Interviewer: The target is a hydrogenase maturation protease from an Acidobacteriota bacterium.

Target sequence: MDSRSPLLILGLGNLLCSDDGVGVVATQMIAETRNVPEGVQVLDGGTLGLALLPYLEDAAQAILVDAIETDAPPGTLVRLEGNEVGPAVASHLSVHQVGVADLIEAARWRDRIPPTLVLLGIVPATTELRVDLSPAVQAALPALLDSICGEAARLGFPLPPKSRHELSHDAVGSRQ

Starting binder sequence: QRLSRRELIFRAEEAIQKVAFRSGDYKRKKEFAKKVVEIFEDYPDNEEELYKKAEELLKEIIEYLQKR

The predicted pose of the binder on its target:
Amino acid sequence: MDSRSPLLILGLGNLLCSDDGVGVVATQMIAETRNVPEGVQVLDGGTLGLALLPYLEDAAQAILVDAIETDAPPGTLVRLEGNEVGPAVASHLSVHQVGVADLIEAARWRDRIPPTLVLLGIVPATTELRVDLSPAVQAALPALLDSICGEAARLGFPLPPKSRHELSHDAVGSRQ
Amino acid sequence: QRLSRRELIFRAEEAIQKVAFRSGDYKRKKEFAKKVVEIFEDYPDNEEELYKKAEELLKEIIEYLQKR
Repeated sequence: MDSRSPLLILGLGNLLCSDDGVGVVATQMIAETRNVPEGVQVLDGGTLGLALLPYLEDAAQAILVDAIETDAPPGTLVRLEGNEVGPAVASHLSVHQVGVADLIEAARWRDRIPPTLVLLGIVPATTELRVDLSPAVQAALPALLDSICGEAARLGFPLPPKSRHELSHDAVGSRQ
Repeated sequence: QRLSRRELIFRAEEAIQKVAFRSGDYKRKKEFAKKVVEIFEDYPDNEEELYKKAEELLKEIIEYLQKR
């Protein structure tokens, strides 16, 4: 009957604003390098805000991936779960965080928050207009990817790496 | 009906958020994003040329999305 997505991995943020795009970059890297099993949806949510509501509400479990401001140094990984996620997102002043806060609040008002909700974040160094990540956040990406894959596995959905053969099909090659 | 260059770039930014959402084509999303940033960073010696670039980019992104 029900859940269309036993696990949703949702990348959030603005790719045009440096480290603010890290959630999008991380989820794309997972889609490119990991075998994503049936039942798992990996979605680039960008800054779409409330347009993501049907996807969040229809997920039994959700991992949100995003930049999140804290007092910790740039590149620090952050994990929040359950009832901590909404207040933590709402307490930040970043522009796209407002859209995520609205998304979570809308789901809360509808009593449709996923029973398992985890935010895996990274502290940004800069969110200025540019497509590249800062050195600190770039250096922390492997640990963020490990965190996302570890969380998915803990929730019952291992994401095994693609084999060399599978990566060759994606990279294309050439056979020249 | 004629949008300003700033409004065209803003609408292109909004449209870009949908590129990989519908298509999974992150490479194309990143290519569009780089073009938006370049238009913001170009010198304004020729405002009409920059306007045309922004207008063409928005059309390109919208046409890409309509095929998806």

Designer: Every structure and outcome here is computed, and none is measured.

Interviewer: What does Y26M/F40Y do to the binder?

Designer: Predicted binding is sharply reduced, with no reliable placement on the target. In the parent sequence, Y26 on the second helix lies against target L15, V24 and Q28, while F40 touches target L129. Methionine removes a broad ring and tyrosine adds a polar hydroxyl; either could be responsible.

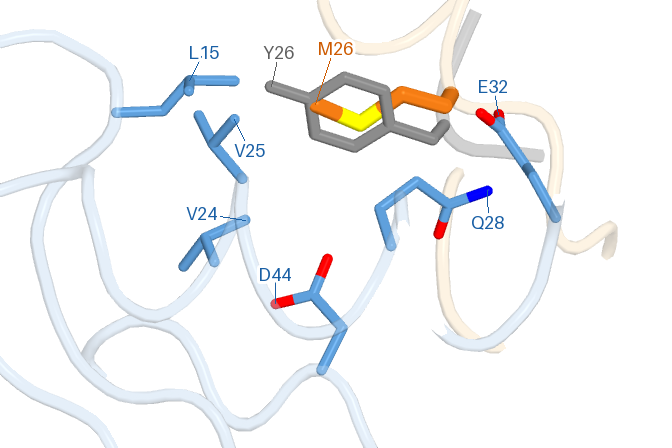
Y26M near target L15, V24 and Q28, with the old side chain gray, the new one orange and target residues blue. Only one of the repeated predictions is pictured each time, with dashes for its possible hydrogen bonds; the description keeps to bonds found in a majority of the models.

Interviewer: And F10E/K30R/V36A?

Designer: It scores far below the parent sequence, and its position is uncertain. F10 has no stable contact to lose, but K30 rests on target V131 and V36 on target L16. Alanine might leave that leucine poorly covered, though the edits cannot be separated here.

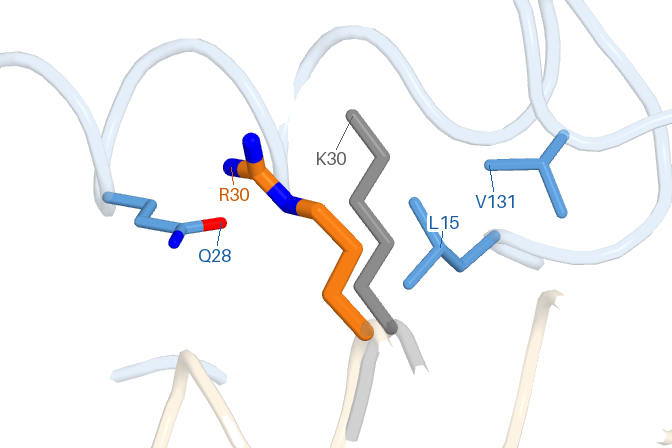
K30R with target L15, Q28 and V131.

Interviewer: What about K29T alone?

Designer: The modelled interface deteriorates badly, leaving no dependable pose. K29, on the second helix, lays its long chain against target L15 and forms a salt bridge with target D44. Threonine is short and uncharged, so it probably does neither job.

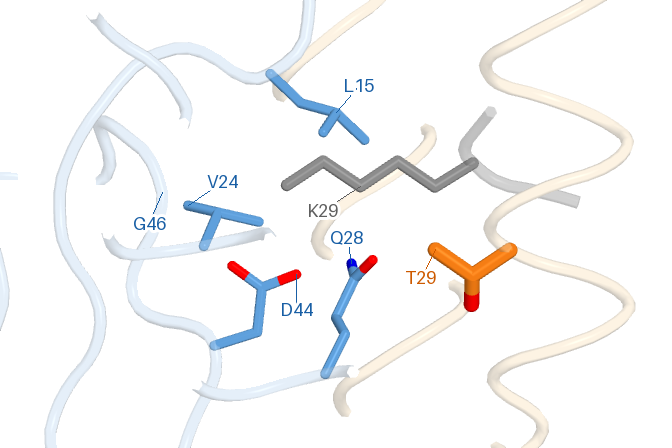
K29T with target L15 and D44.

Interviewer: How does F10E/E13S/F40L fare?

Designer: Predicted binding is weaker. On the first helix, S13 trades glutamate's packing on target L16 for hydrogen bonds to target N14 and T47. L40 still reaches target L129, now joined by binder I9, and E10 makes no lasting contact. However, binder Q17 loses its packing and backbone hydrogen bond at target T47, and binder A33 leaves target L16. Those losses may outweigh the gains.

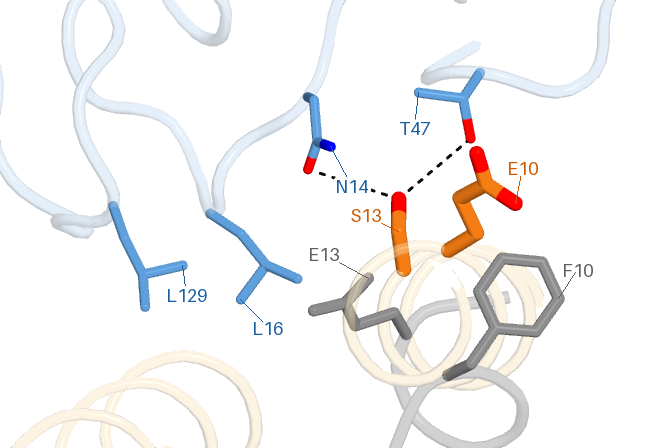
E13S and F10E with target N14, L16, T47 and L129.

Interviewer: What happens with G24I/K30E/V37A?

Designer: This variant falls far below the parent sequence and cannot be placed with confidence. G24, in the binder's loop, only grazes target Q28, but isoleucine could strain the turn. The other edits reverse the charge beside target V131 and shrink the valine resting on target L129. Any of them could contribute.

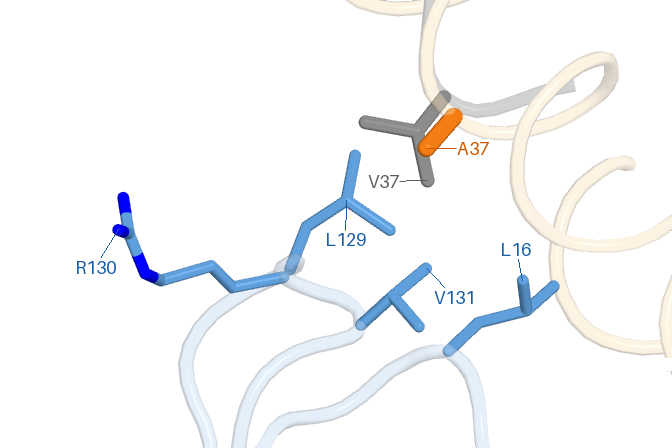
V37A with target L16, L129, R130 and V131.

Interviewer: And Y26S/A33V/V36L?

Designer: Predicted binding is much weaker, again without a trustworthy pose. Serine removes the ring that covers target L15, V24 and Q28. Binder A33 and V36 both already touch target L16, so enlarging them may cause crowding.

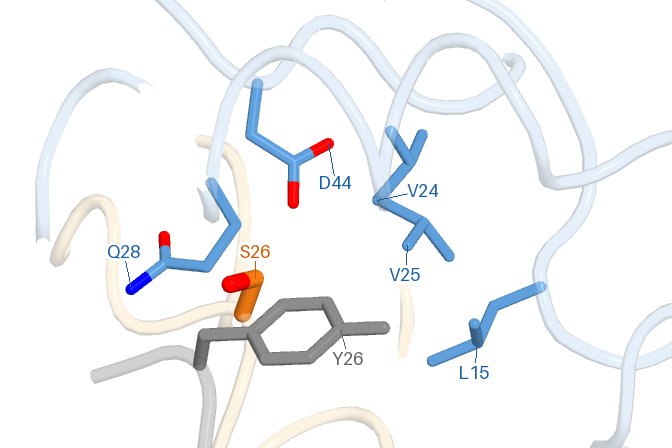
Y26S, laid onto the earlier design's pose, with target L15, V24 and Q28.

Interviewer: What does E13Y do?

Designer: It greatly reduces predicted binding, and no clear binding mode emerges. E13 lies against target L16. A tyrosine could in principle pack on leucine too, but its rigid ring may be too bulky here.

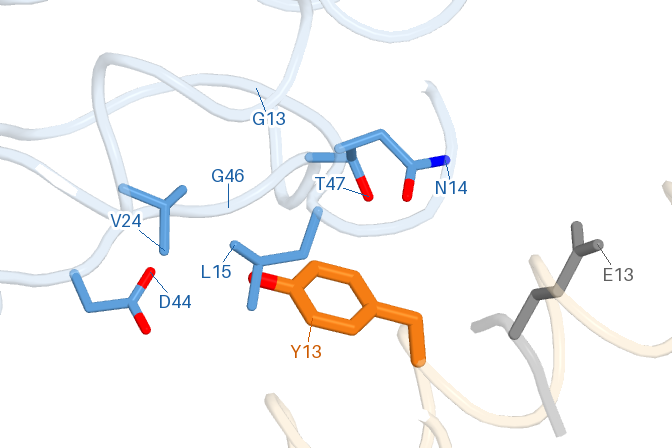
E13Y with target N14, L15, D44 and T47.

Interviewer: How about F21Y/Y26N?

Designer: The variant scores far below the parent sequence, with its placement unresolved. F21, in the binder's loop, sits among target L43, L48 and Y55, a greasy patch where a hydroxyl may be costly to bury. Asparagine also removes the ring at binder position 26, so the cause is ambiguous.

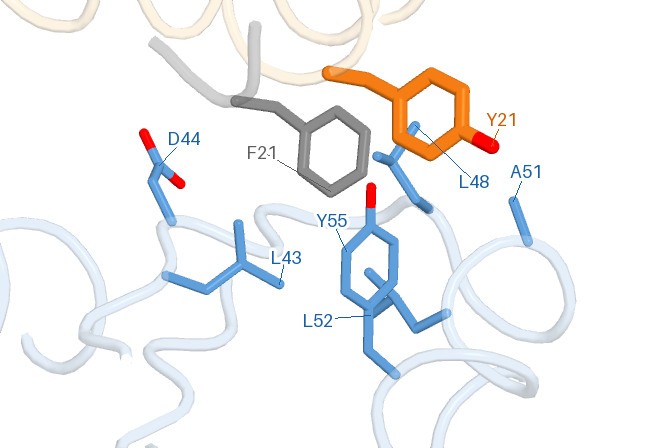
F21Y with target L43, L48 and Y55.

Interviewer: And F40Y/E41I?

Designer: Predicted binding is reduced. Y40 touches target L129 as phenylalanine does, while I41 loses glutamate's faint contact with it. These small shifts explain little. Since a pose survives with F40Y here, Y26M looks the likelier cause of the first variant's large drop.

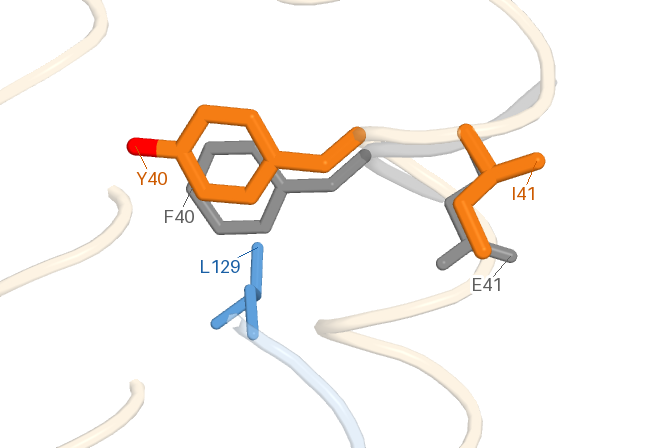
F40Y and E41I with target L129.

Interviewer: What comes of I9F/F10E/K30R?

Designer: The modelled interface improves, and this becomes the parent sequence. Whereas I9 has no stable contact, F9 reaches from the first helix to target L129, which binder F40 no longer touches. E10 stays off the target, and R30 only brushes target L15 and V131. Aromatic packing on leucine is a plausible gain, though I9F is not isolated. Sharing F10E/K30R with the second variant, this one also casts suspicion on V36A there.

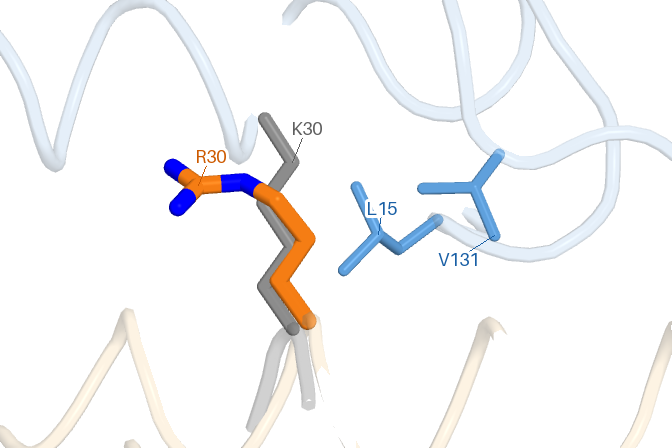
K30R with target L15 and V131.

Interviewer: What about I16V/K29T/K34V?

Designer: Predicted binding is far weaker. Shortening binder I16 loses its packing on target L16. T29 lacks the salt bridge to target D44 and only skims target L15 and Q28, while V34 keeps lysine's contact with target V131. Binder Q17 also loses its hold on target L48 and the T47 backbone. Fresh packing by binder Y26 and V37 apparently cannot compensate.

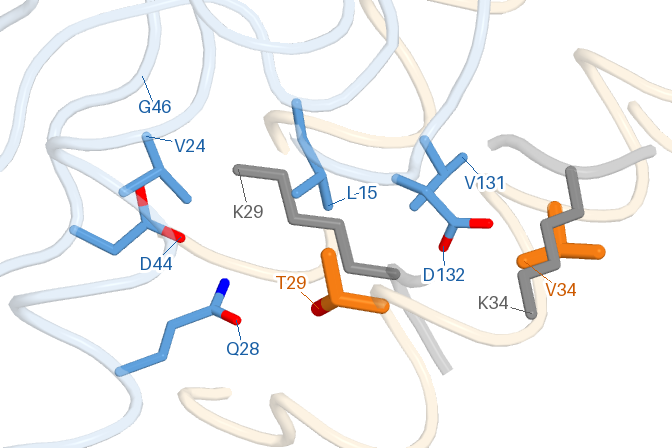
K29T and K34V with target L15, D44 and V131.

Interviewer: And E41K?

Designer: It scores above the parent sequence and replaces it. Where glutamate scarcely reaches target L129, lysine extends from the second helix to pack on it and hydrogen-bond to its backbone. Lysine's long chain and donor tip probably suit this loop, as neither glutamate nor isoleucine offers a side-chain donor. Binder A33 also gains packing on target L15, and binder V37 on target R130.

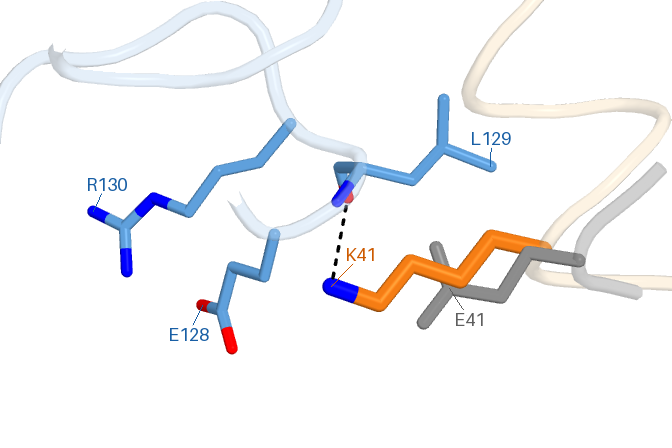
E41K with target E128, L129 and R130.

Interviewer: What does K29T do in this background?

Designer: Predicted binding is reduced, although a pose remains. The salt bridge to target D44 disappears, and contact with target L15 becomes marginal. Binder Q17 moves from target N14 and T47 toward G46, and binder F21 loses target L52. The lysine seems to help seat its neighbors too.

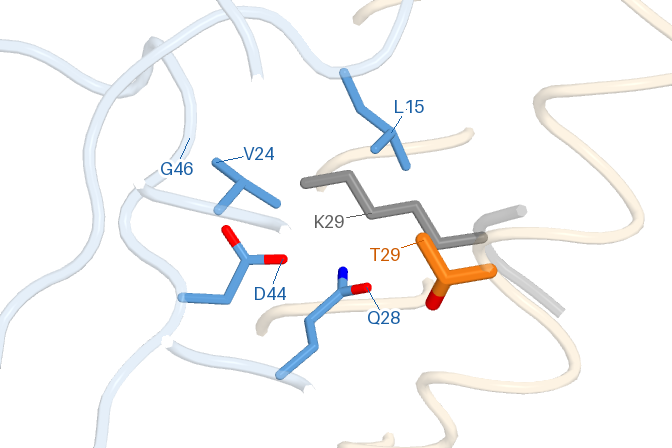
K29T with target L15, Q28 and D44.

Interviewer: How does Q17S/A20S turn out?

Designer: Predicted binding is stronger, so both first-helix edits enter the parent sequence. S17 gives up glutamine's hydrogen bond to target N14 and packing on T47, but keeps the T47 backbone bond and L48 contact, and adds another hydrogen bond to T47. S20 hydrogen-bonds to target D44, which alanine only grazes. Binder R22 now packs on and hydrogen-bonds to target Y55, and binder V37 reaches target L16. Small hydroxyl side chains seem to fit this polar stretch, though neither edit is tested alone.

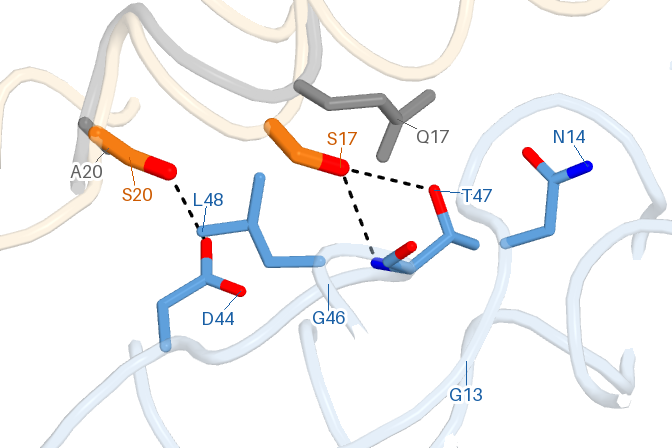
Q17S and A20S with target N14, D44, T47 and L48.

Interviewer: And Y26E/V36I?

Designer: The modelled interface deteriorates sharply. By now Y26 lies against target Q28, A31 and D44. Glutamate keeps only Q28 and brings negative charge close to D44, so repulsion is likely. I36 still touches target L16, but binder R22 loses target Y55.

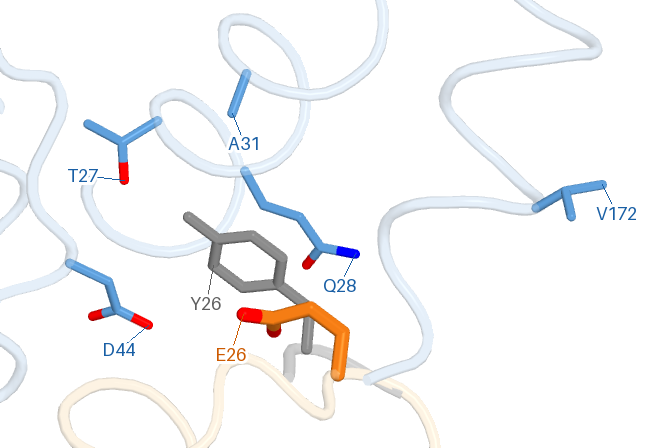
Y26E with target Q28, A31 and D44.

Interviewer: Which design is best overall?

Designer: The one carrying I9F/F10E/Q17S/A20S/K30R/E41K, which scores far above the start and has a confidently predicted interface.

Final sequence: QRLSRRELFERAEEAISKVSFRSGDYKRKREFAKKVVEIFKDYPDNEEELYKKAEELLKEIIEYLQKR

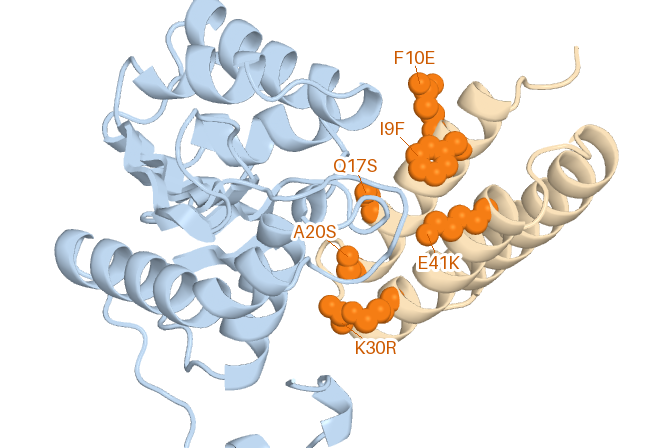
The final complex, with the target pale blue, the binder pale orange and side chains that differ from the start as orange spheres.

Interviewer: What does this target want from a binder?

Designer: The predictions favor hydrophobic cover for its exposed leucines: binder F9, V36 and V37 around target L16 and L129, small A33 against target L15, and F21 among target L43, L48, L52 and Y55. They also favor well-placed hydrogen-bond donors, with binder S17 at target T47, S20 at D44, R22 at Y55 and K41 at the L129 backbone. Single edits give the firmest support, pointing to long, positive lysines at binder positions 29 and 41 and against a bulky ring at 13.

The predictions further favor keeping binder Y26, since every variant replacing it falls far behind, though always alongside other edits. Around target D44, they argue against removing the salt bridge or bringing in another negative charge.